# Designing a nanobody against the toxin RelG

The target is the bacterial toxin RelG: MAAYSIFLKESVRKDLESIPKSDLQRIMVRIGSLADDPRPTGCEKLSGQEKYRLRQGNYRIIYSIQDAELTIWVVKVGHRREVYRS

The starting nanobody, numbered sequentially along its chain, is: QVQLQESGGGLVQAGESLRLSCAASGGTFILYSMGWFRQAPGKEREFVASISFIGRTRYAMDFVKGRFTISRDNSKNTLYLQMNSLKPEDTAVYYCAADSHEYVGPSAENYDYWGQGTQVTVSS

Folding the sequences together gives this model.
């Protein structure tokens, strides 16, 4: 039974530090579940690359999957209303 | 910068149980992978157990499997080590450690932050 390793890009750690504690706890549980099921029901493959989007409440979790290395990189977490801020 | 403080060590008889705690402050605990190490006098610091920020555990083979349980309570910013069926060879200073960025294995070099240690002494 293979489980994936999960890494957080440094920019994502910054994103997560600004999130209210209760939302953060739920987001981290959802990210952790990817270790056993990297393509859960509700994930959406984004065009082009092996990148996926998963929702947790009002937040979006964007991650990549490297199946050969059993590795997931979380590359962005953002509130869905704030995703389009530049 | 996370700061770590161990507690719960002491003197116990062989066969007894002890629970170590590691309180974390100064950082966002849920984002850290955590580990326990120990060091007996005259010996190298050795890996005991780790728990990733997603809750996946790893234990040192051969010495602690089945007797020790690592756990964490993210609501209390605390890491635990439950030690059952203690033996005199478990006598050591036990250290809590944290890694800020990735799932970590048994190498002490991969941990960024360390506590001061708590002494566990097991008498026969």
């Amino acid at each position: 039974m293979a489980a994936y390793s999960i890494f957080l890009k440094e920019s994502v750690r910054k994103d997560l530090e600004s999130i209210p504690k209760s939302d953060l706890q739920r987001i981290m549980v959802r990210i952790g579940s990817l270790a056993d099921d990297p393509r859960p029901t509700g994930c959406e493959k984004l065009s082009g690359q092996e990148k996926y989007r998963l929702r947790q409440g009002n937040y979006r979790i964007i991650y990549s999957i490297q199946d050969a290395e059993l590795t997931i990189w979380v590359v962005k977490v953002g509130h869905r209303r704030e995703v389009y801020r530049s | 910068q996370v700061q770590l403080q161990e507690s719960g060590g002491g003197l116990v008889q062989a066969g007894e149980s002890l629970r170590l705690s590691c309180a974390a402050s100064g950082g966002t605990f849920i984002l850290y992978s955590m580990g326990w190490f120990r060091q007996a006098p005259g010996k190298e610091r050795e890996f005991v157990a780790s728990i990733s920020f997603i809750g996946r555990t790893r234990y040192a083979m051969d010495f602690v499997k089945g007797r020790f349980t690592i756990s964490r309570d993210n609501s209390k910013n605390t890491l635990y080590l439950q030690m059952n069926s203690l033996k005199p060879e478990d006598t050591a200073v036990y250290y809590c450690a944290a890694d800020s960025h990735e799932y970590v294995g048994p190498s002490a070099e991969n941990y960024d932050y360390w506590g001061q240690g708590t002494q566990v002494t097991v008498s026969s």

All structures and effects on binding here come from computational prediction, not from experiments.

## 1. What does F53L+R56Y do?

These CDR2 changes trade a ring for a branched side chain and a positive charge for a ring. The starting design, our first incumbent, cannot be placed confidently on RelG, so its Phe53 and Arg56 have no known partners.

Predicted binding is weaker. The candidate's position is also uncertain, leaving no contacts to explain why.

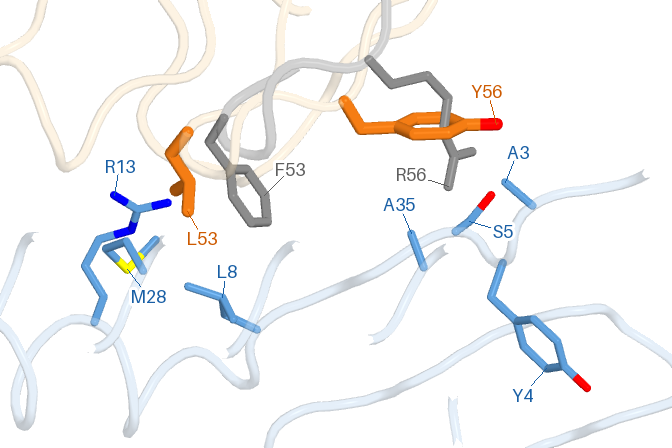
F53L+R56Y near target Tyr4, Met28 and Ala35, with old side chains in gray, new ones in orange and target residues in blue. The close-ups each come from a single predicted structure, whose polar contacts are dashed; the text counts only contacts that most of the models share.

## 2. How does I30F+R56E+H101Y fare?

This candidate adds aromatic bulk in CDR1 and CDR3 and reverses a charge in CDR2. None of the replaced residues has established contacts.

It underperforms in silico. With no reliable pose, the three changes cannot be judged separately.

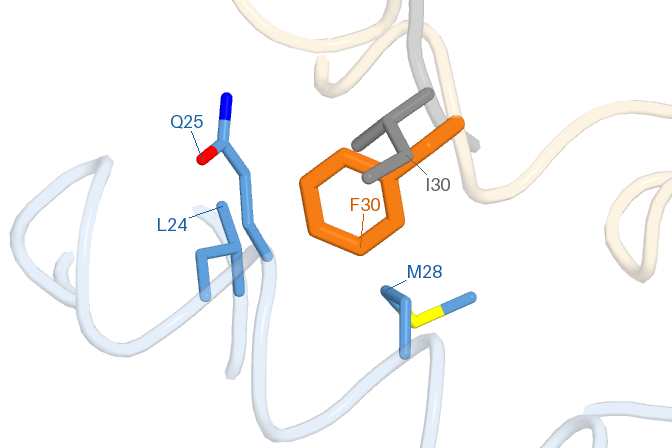
I30F with target Leu24, Gln25 and Met28.

## 3. What comes of R56Y+S100E?

Tyrosine again replaces the nanobody's Arg56, while an acid replaces Ser100 in CDR3. What the old residues touch is unknown.

The result is a predicted loss. The binding mode remains unresolved, and so does the cause.

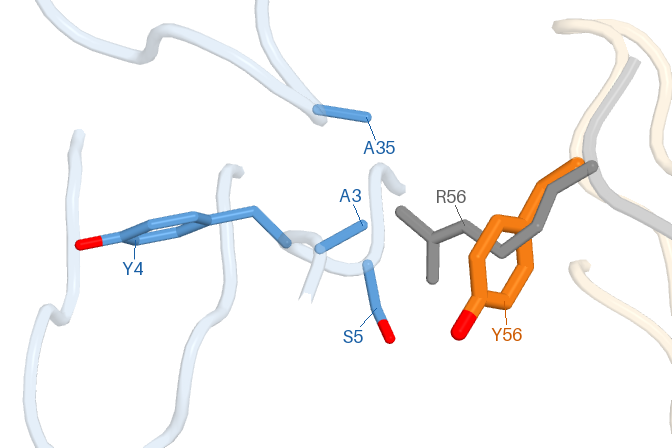
R56Y with target Ala3, Tyr4, Ser5 and Ala35.

## 4. What is the effect of L31D?

CDR1's hydrophobic Leu31, as yet without a known partner, becomes a short, negatively charged aspartate.

The candidate is inferior by the score. Losing a nonpolar side chain may matter, but there is no trustworthy pose to check that against.

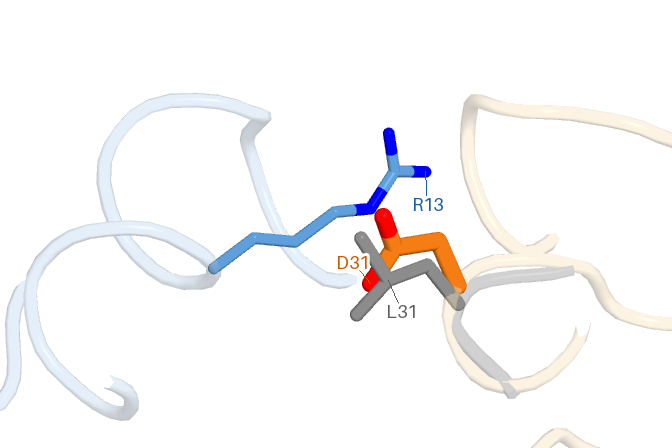
L31D near target Arg13, with the old binder laid onto the new pose.

## 5. Where does S100N lead?

The nanobody's Ser100, its contacts still undefined, becomes a somewhat larger polar residue.

Predicted binding is about the same, and the starting design stays on. Exchanging one neutral polar group for another does not settle the nanobody's position.

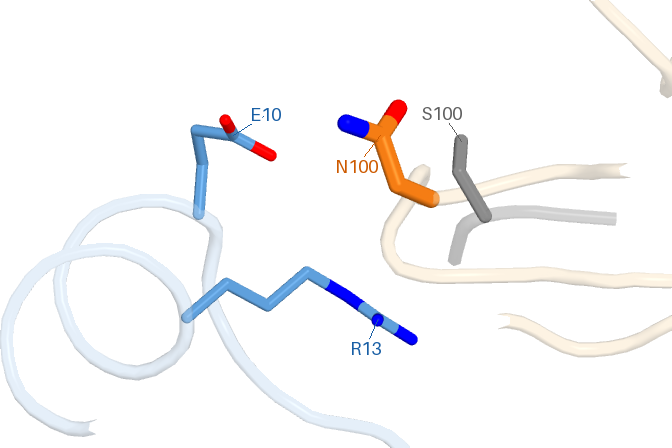
S100N with target Glu10 and Arg13.

## 6. How about I30F+I54L+H101R?

The nanobody gains a ring at 30, a differently branched side chain at 54 and a positive charge at 101. The old residues have no dependable contacts.

A predicted loss follows, again with no firm placement to interpret.

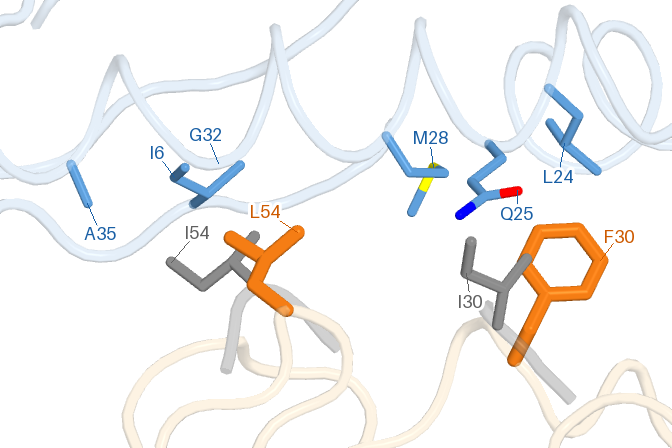
I54L and I30F with target Ile6, Leu24, Met28 and Gly32.

## 7. What happens with D99I+S100L+H101G?

Three consecutive polar CDR3 residues, all without known partners, become two hydrophobic residues and a glycine.

The predicted gain is large, and this candidate becomes the incumbent. A confident pose emerges: Ile99 rests against target Phe7, Leu100 meets target Leu8 and Arg13, and Gly101 grazes target Ile6 and Leu8.

Removing a charge beside an aromatic ring and making room along the target's strand could both help, though the credit belongs to the trio.

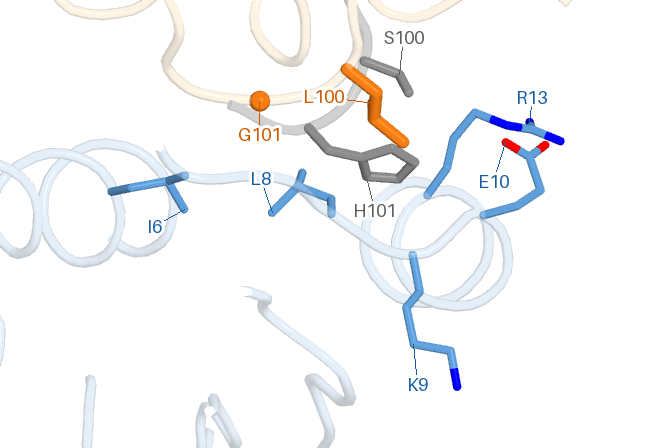
S100L and H101G with target Ile6, Leu8 and Arg13, the old binder laid onto the new pose.

## 8. What does I54T do?

In CDR2, Ile54 lies against Gly32 on a target helix. Threonine keeps the branching but is smaller and carries a hydroxyl.

The candidate outperforms the incumbent in silico and replaces it. Thr54 touches the same glycine, so the contacts do not explain the gain. Perhaps a smaller, more polar group suits this spot.

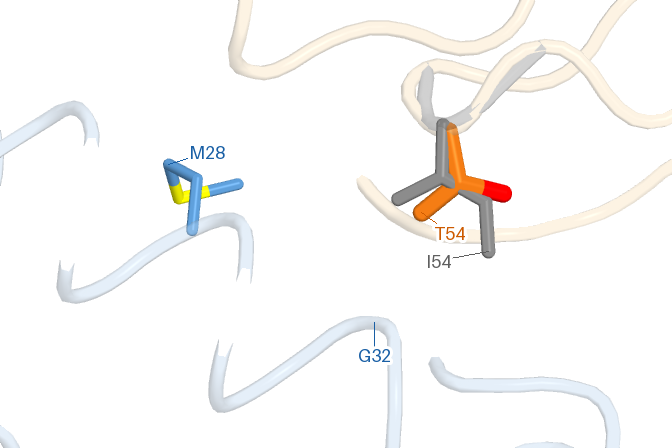
I54T with target Met28 and Gly32.

## 9. How does G101M+Y103I fare?

In CDR3, Gly101 only brushes target Ile6 and Leu8, while Tyr103 packs against target Phe7. One gains a long side chain and the other loses its ring.

Predicted binding is much weaker, and the pose becomes uncertain. Methionine may crowd the strand, or isoleucine may be a poor substitute for aromatic packing.

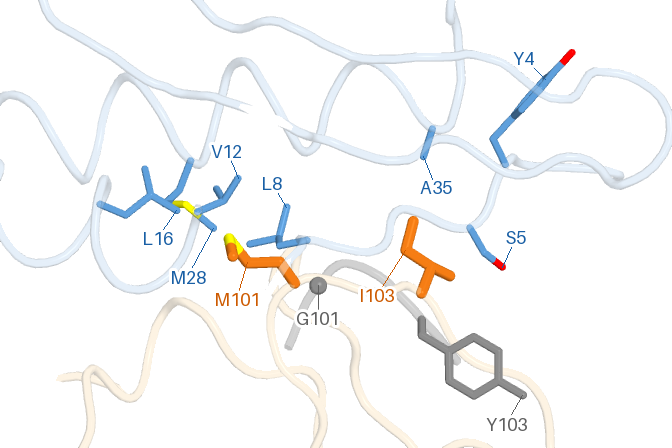
G101M+Y103I near target Leu8, Leu16 and Met28, with the variant laid onto the earlier design's pose.

## 10. What comes of F53Q+I99W+L100K?

Three nonpolar contacts change together: Phe53 on target Met28 and Gly32, Ile99 on target Phe7, and Leu100 on target Leu8 and Arg13.

The candidate badly underperforms in silico and no longer docks reliably. Glutamine gives up a ring, tryptophan may be too bulky, and lysine could be repelled by target Arg13. Any of these might be responsible.

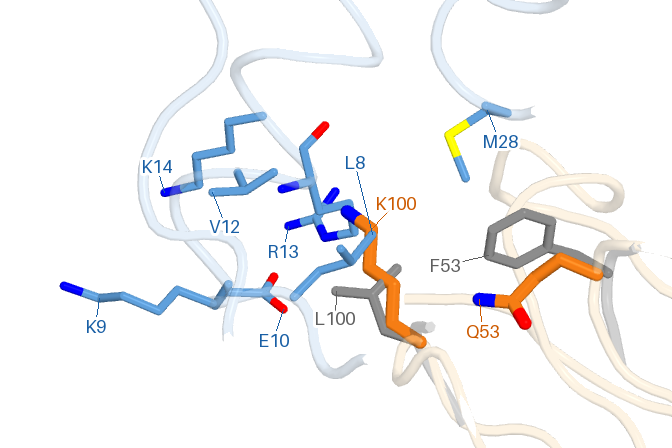
L100K and F53Q near target Leu8, Arg13 and Met28, with the variant laid onto the earlier design's pose.

## 11. What is the effect of I30G+L100R?

Ile30 in CDR1 leans on target Leu24, and Leu100 on target Leu8 and Arg13. The first loses its side chain and the second becomes positively charged.

This is a large predicted loss. Arg100 forms a salt bridge with target Glu10 and a backbone hydrogen bond with target Leu8, but also approaches the like charge of target Arg13. Gly30 merely skims target Met28. Repulsion and lost packing plausibly outweigh the new bonds.

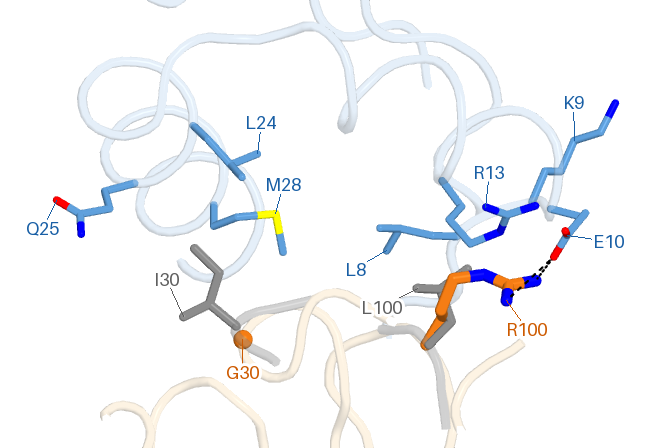
L100R and I30G with target Glu10, Arg13, Leu24 and Met28.

## 12. Where does G27E+I99V lead?

CDR1's Gly27, in faint contact with target Glu17, becomes an acid. Ile99, on target Phe7, shortens by one carbon.

The candidate is far inferior by the score. Val99 still reaches target Phe7, as Asn110 now does, but Glu27 sits near the equally negative target Glu17. Ile30 and Thr54 lose their packing on the target helices. Repulsion may be pushing CDR1 away, although valine could contribute to the loss.

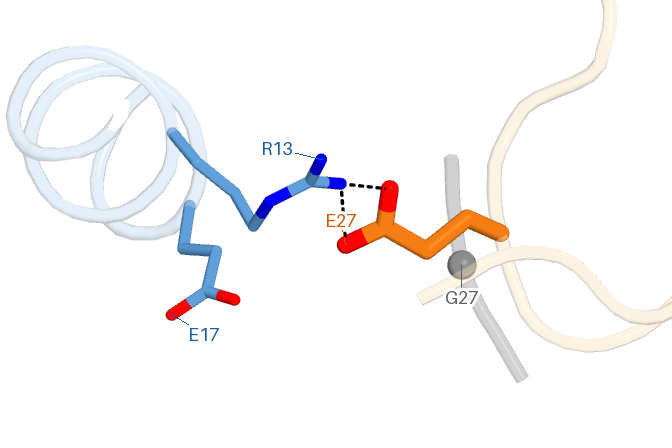
G27E with target Arg13 and Glu17.

## 13. What happens with I99D+L100R+G101S?

This rewrites the CDR3 stretch that touches target Ile6, Phe7, Leu8 and Arg13, adding two charges and a hydroxyl.

Predicted binding is far weaker, and the nanobody shifts. Asp99 finds no stable partner, Ser101 grazes target Arg13, and Arg100 again pairs with target Glu10 while close to target Arg13's positive charge. Despite new contacts from CDR1 and Phe53, the backbone hydrogen bond from Glu102 to target Ile6 disappears, suggesting that CDR3 has slipped off the strand.

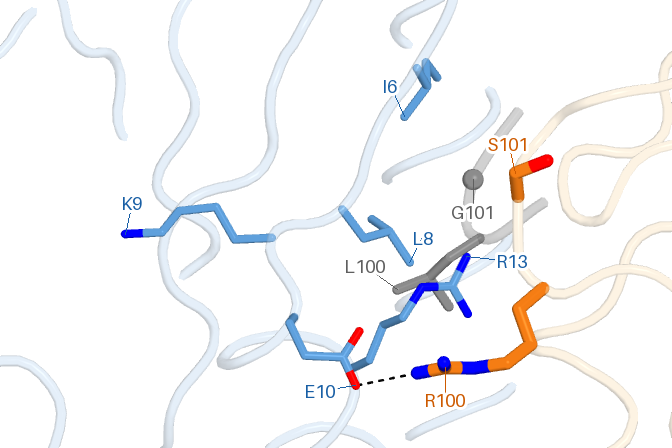
L100R and G101S with target Leu8, Glu10 and Arg13.

## 14. How about T54I+I99A+G101N?

Thr54, on target Gly32, reverts to isoleucine. Ile99, on target Phe7, shrinks, while Gly101, beside target Ile6 and Leu8, gains an amide side chain.

The predicted loss is large. Ile54 touches target Ile6 and Gly32, but neither Ala99 nor Asn101 holds a contact. The pose shifts much as in the previous candidate, again breaking Glu102's bond to the target strand. Both candidates replace Ile99 and Gly101, hinting that one or both hold CDR3 in place.

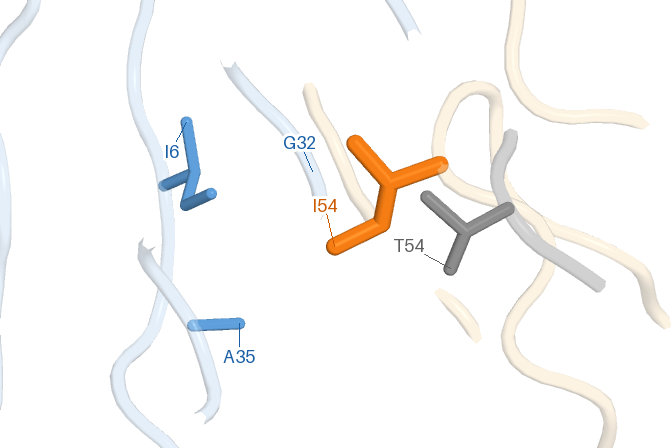
T54I with target Ile6, Gly32 and Ala35.

## 15. What does R56E+G101S+E102R do?

Two charges reverse and a glycine gains a side chain. Arg56 lightly touches target Ala3 and Ala35, Gly101 skims target Ile6 and Leu8, and Glu102 packs against target Ile6 while bonding to its backbone.

The candidate underperforms in silico by a wide margin. Arg102 keeps the backbone bond and adds target Ala35, while Ser101 meets target Phe7. Glu56 has no lasting contact, and Thr54 leaves target Gly32. These modest differences do not readily explain so large a drop.

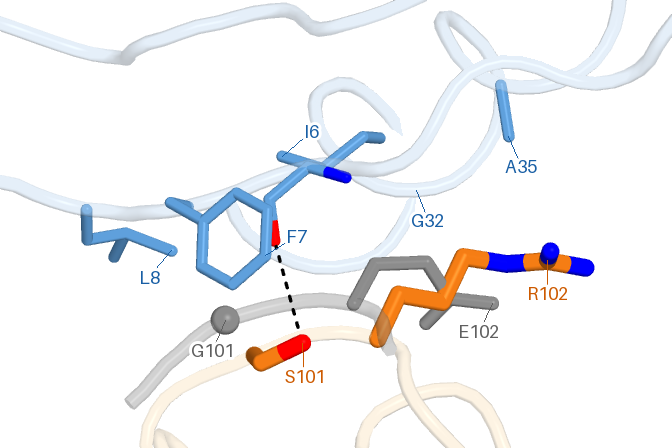
E102R and G101S with target Ile6, Phe7 and Ala35.

## 16. How does G27A+T28S fare?

In CDR1, Gly27 gains a methyl group and Thr28 loses one. The glycine brushes target Glu17, and the threonine hydrogen-bonds to it.

Predicted binding is weaker. Ala27 still grazes target Glu17, but Ser28 loses the bond and only skims target Leu24. Threonine's branching may help aim the hydroxyl, or alanine may restrict the loop.

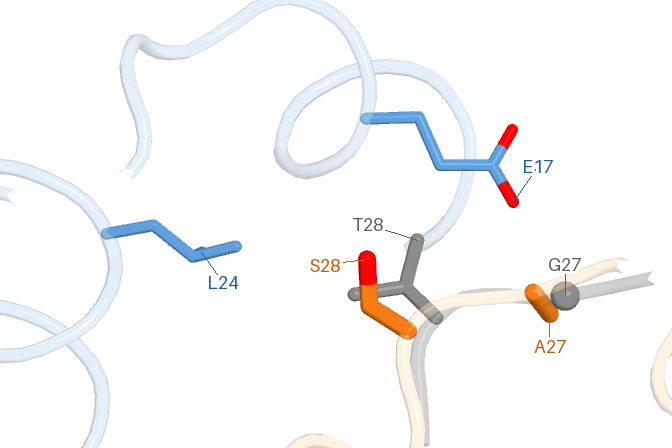
T28S and G27A with target Glu17 and Leu24.

## 17. What comes of L31G+R56K+L100E?

Leu31 nestles against target Arg13, Leu16 and Met28, Arg56 brushes target Ala3 and Ala35, and Leu100 lies on target Leu8 and Arg13. The changes remove one leucine side chain, make the other acidic and swap one base for another.

A large predicted loss results. Yet salt bridges appear from Lys56 to target Asp36, and from Glu100 and Asp112 to target Arg13. Gly31 is left with only a glancing contact on target Met28. Exposed ion pairs compete with water and probably cannot repay the lost hydrophobic packing.

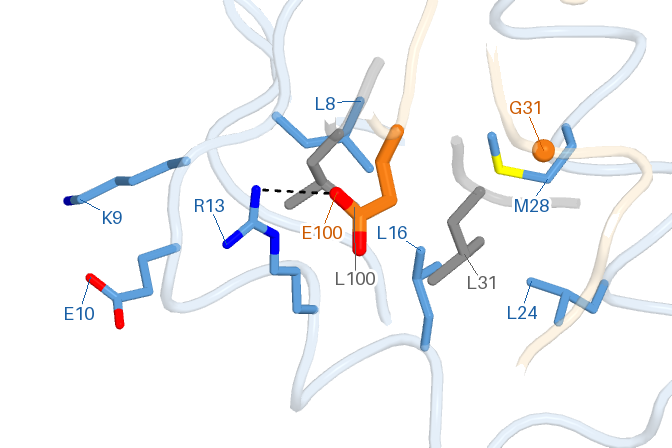
L100E and L31G with target Leu8, Arg13, Leu16 and Met28.

## 18. What is the effect of F53Y+L100S?

Phe53, against target Met28 and Gly32, gains a hydroxyl. Leu100, against target Leu8 and Arg13, returns to serine.

The candidate is superior by the score and becomes the incumbent. Tyr53 still packs on target Met28 and now hydrogen-bonds to the backbone of target Met28 and Gly32. Ser100 keeps both of leucine's partners. Thr54 loses its contact, but Leu31 adds target Glu17 and Leu24, and Tyr32 reaches target Arg13.

The tyrosine's bonds are a plausible source of the gain, though the two changes are not separated. Leucine at 100 appears dispensable here.

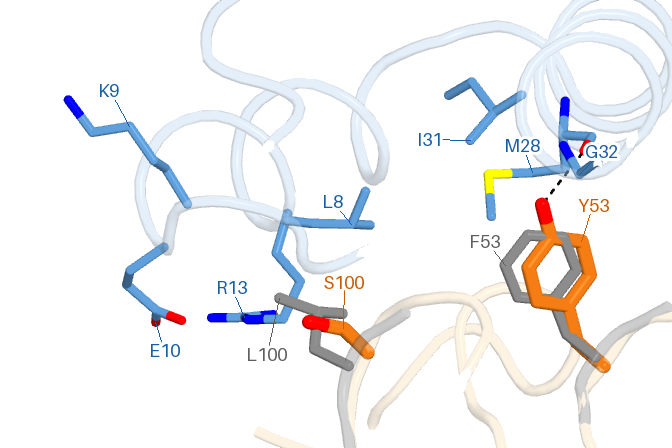
L100S and F53Y with target Leu8, Arg13, Met28 and Gly32.

## What does RelG want from a binder?

The best design is candidate 18, which carries F53Y+I54T+D99I+H101G relative to the start. It has a confident pose and far stronger predicted binding.

Its sequence is: QVQLQESGGGLVQAGESLRLSCAASGGTFILYSMGWFRQAPGKEREFVASISYTGRTRYAMDFVKGRFTISRDNSKNTLYLQMNSLKPEDTAVYYCAAISGEYVGPSAENYDYWGQGTQVTVSS

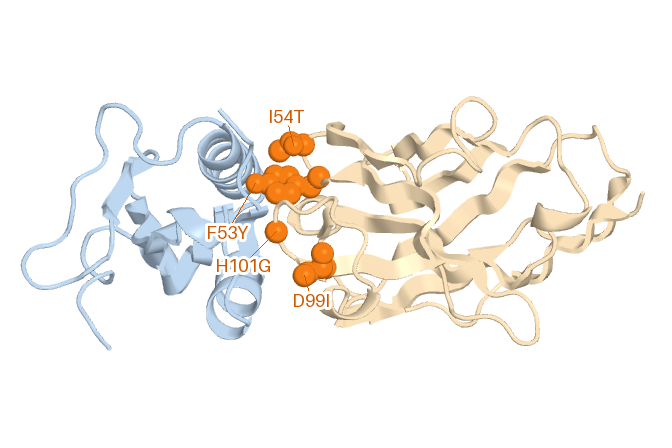
The whole final complex, with the target in pale blue, the binder in pale orange and side chains that differ from the start as orange spheres.

Along the target's strand, the predictions favor nonpolar packing and backbone pairing. The nanobody's Ile99 and Tyr103 cover target Phe7, while Glu102 bonds to the backbone of target Ile6. Between them, they favor an uncharged residue at 100 and glycine at 101, although most of this evidence comes from combined changes.

On the helices, they favor hydrophobic Ile30 and Leu31 against the patch around target Leu16, Leu24 and Met28. Position 53 suits a ring with a hydroxyl that can reach the target's backbone, and position 54 prefers threonine to isoleucine. The nanobody's Tyr32 and Tyr113 engage target Arg13 through packing and a hydrogen bond, respectively.

The predictions argue against stripping side chains from binder positions 30 and 31, replacing Ile99, enlarging Gly101, charging position 100 or placing an acid beside target Glu17. Every candidate with a new salt bridge comes with a predicted loss, so close packing and uncharged hydrogen bonds look like the better route on this surface.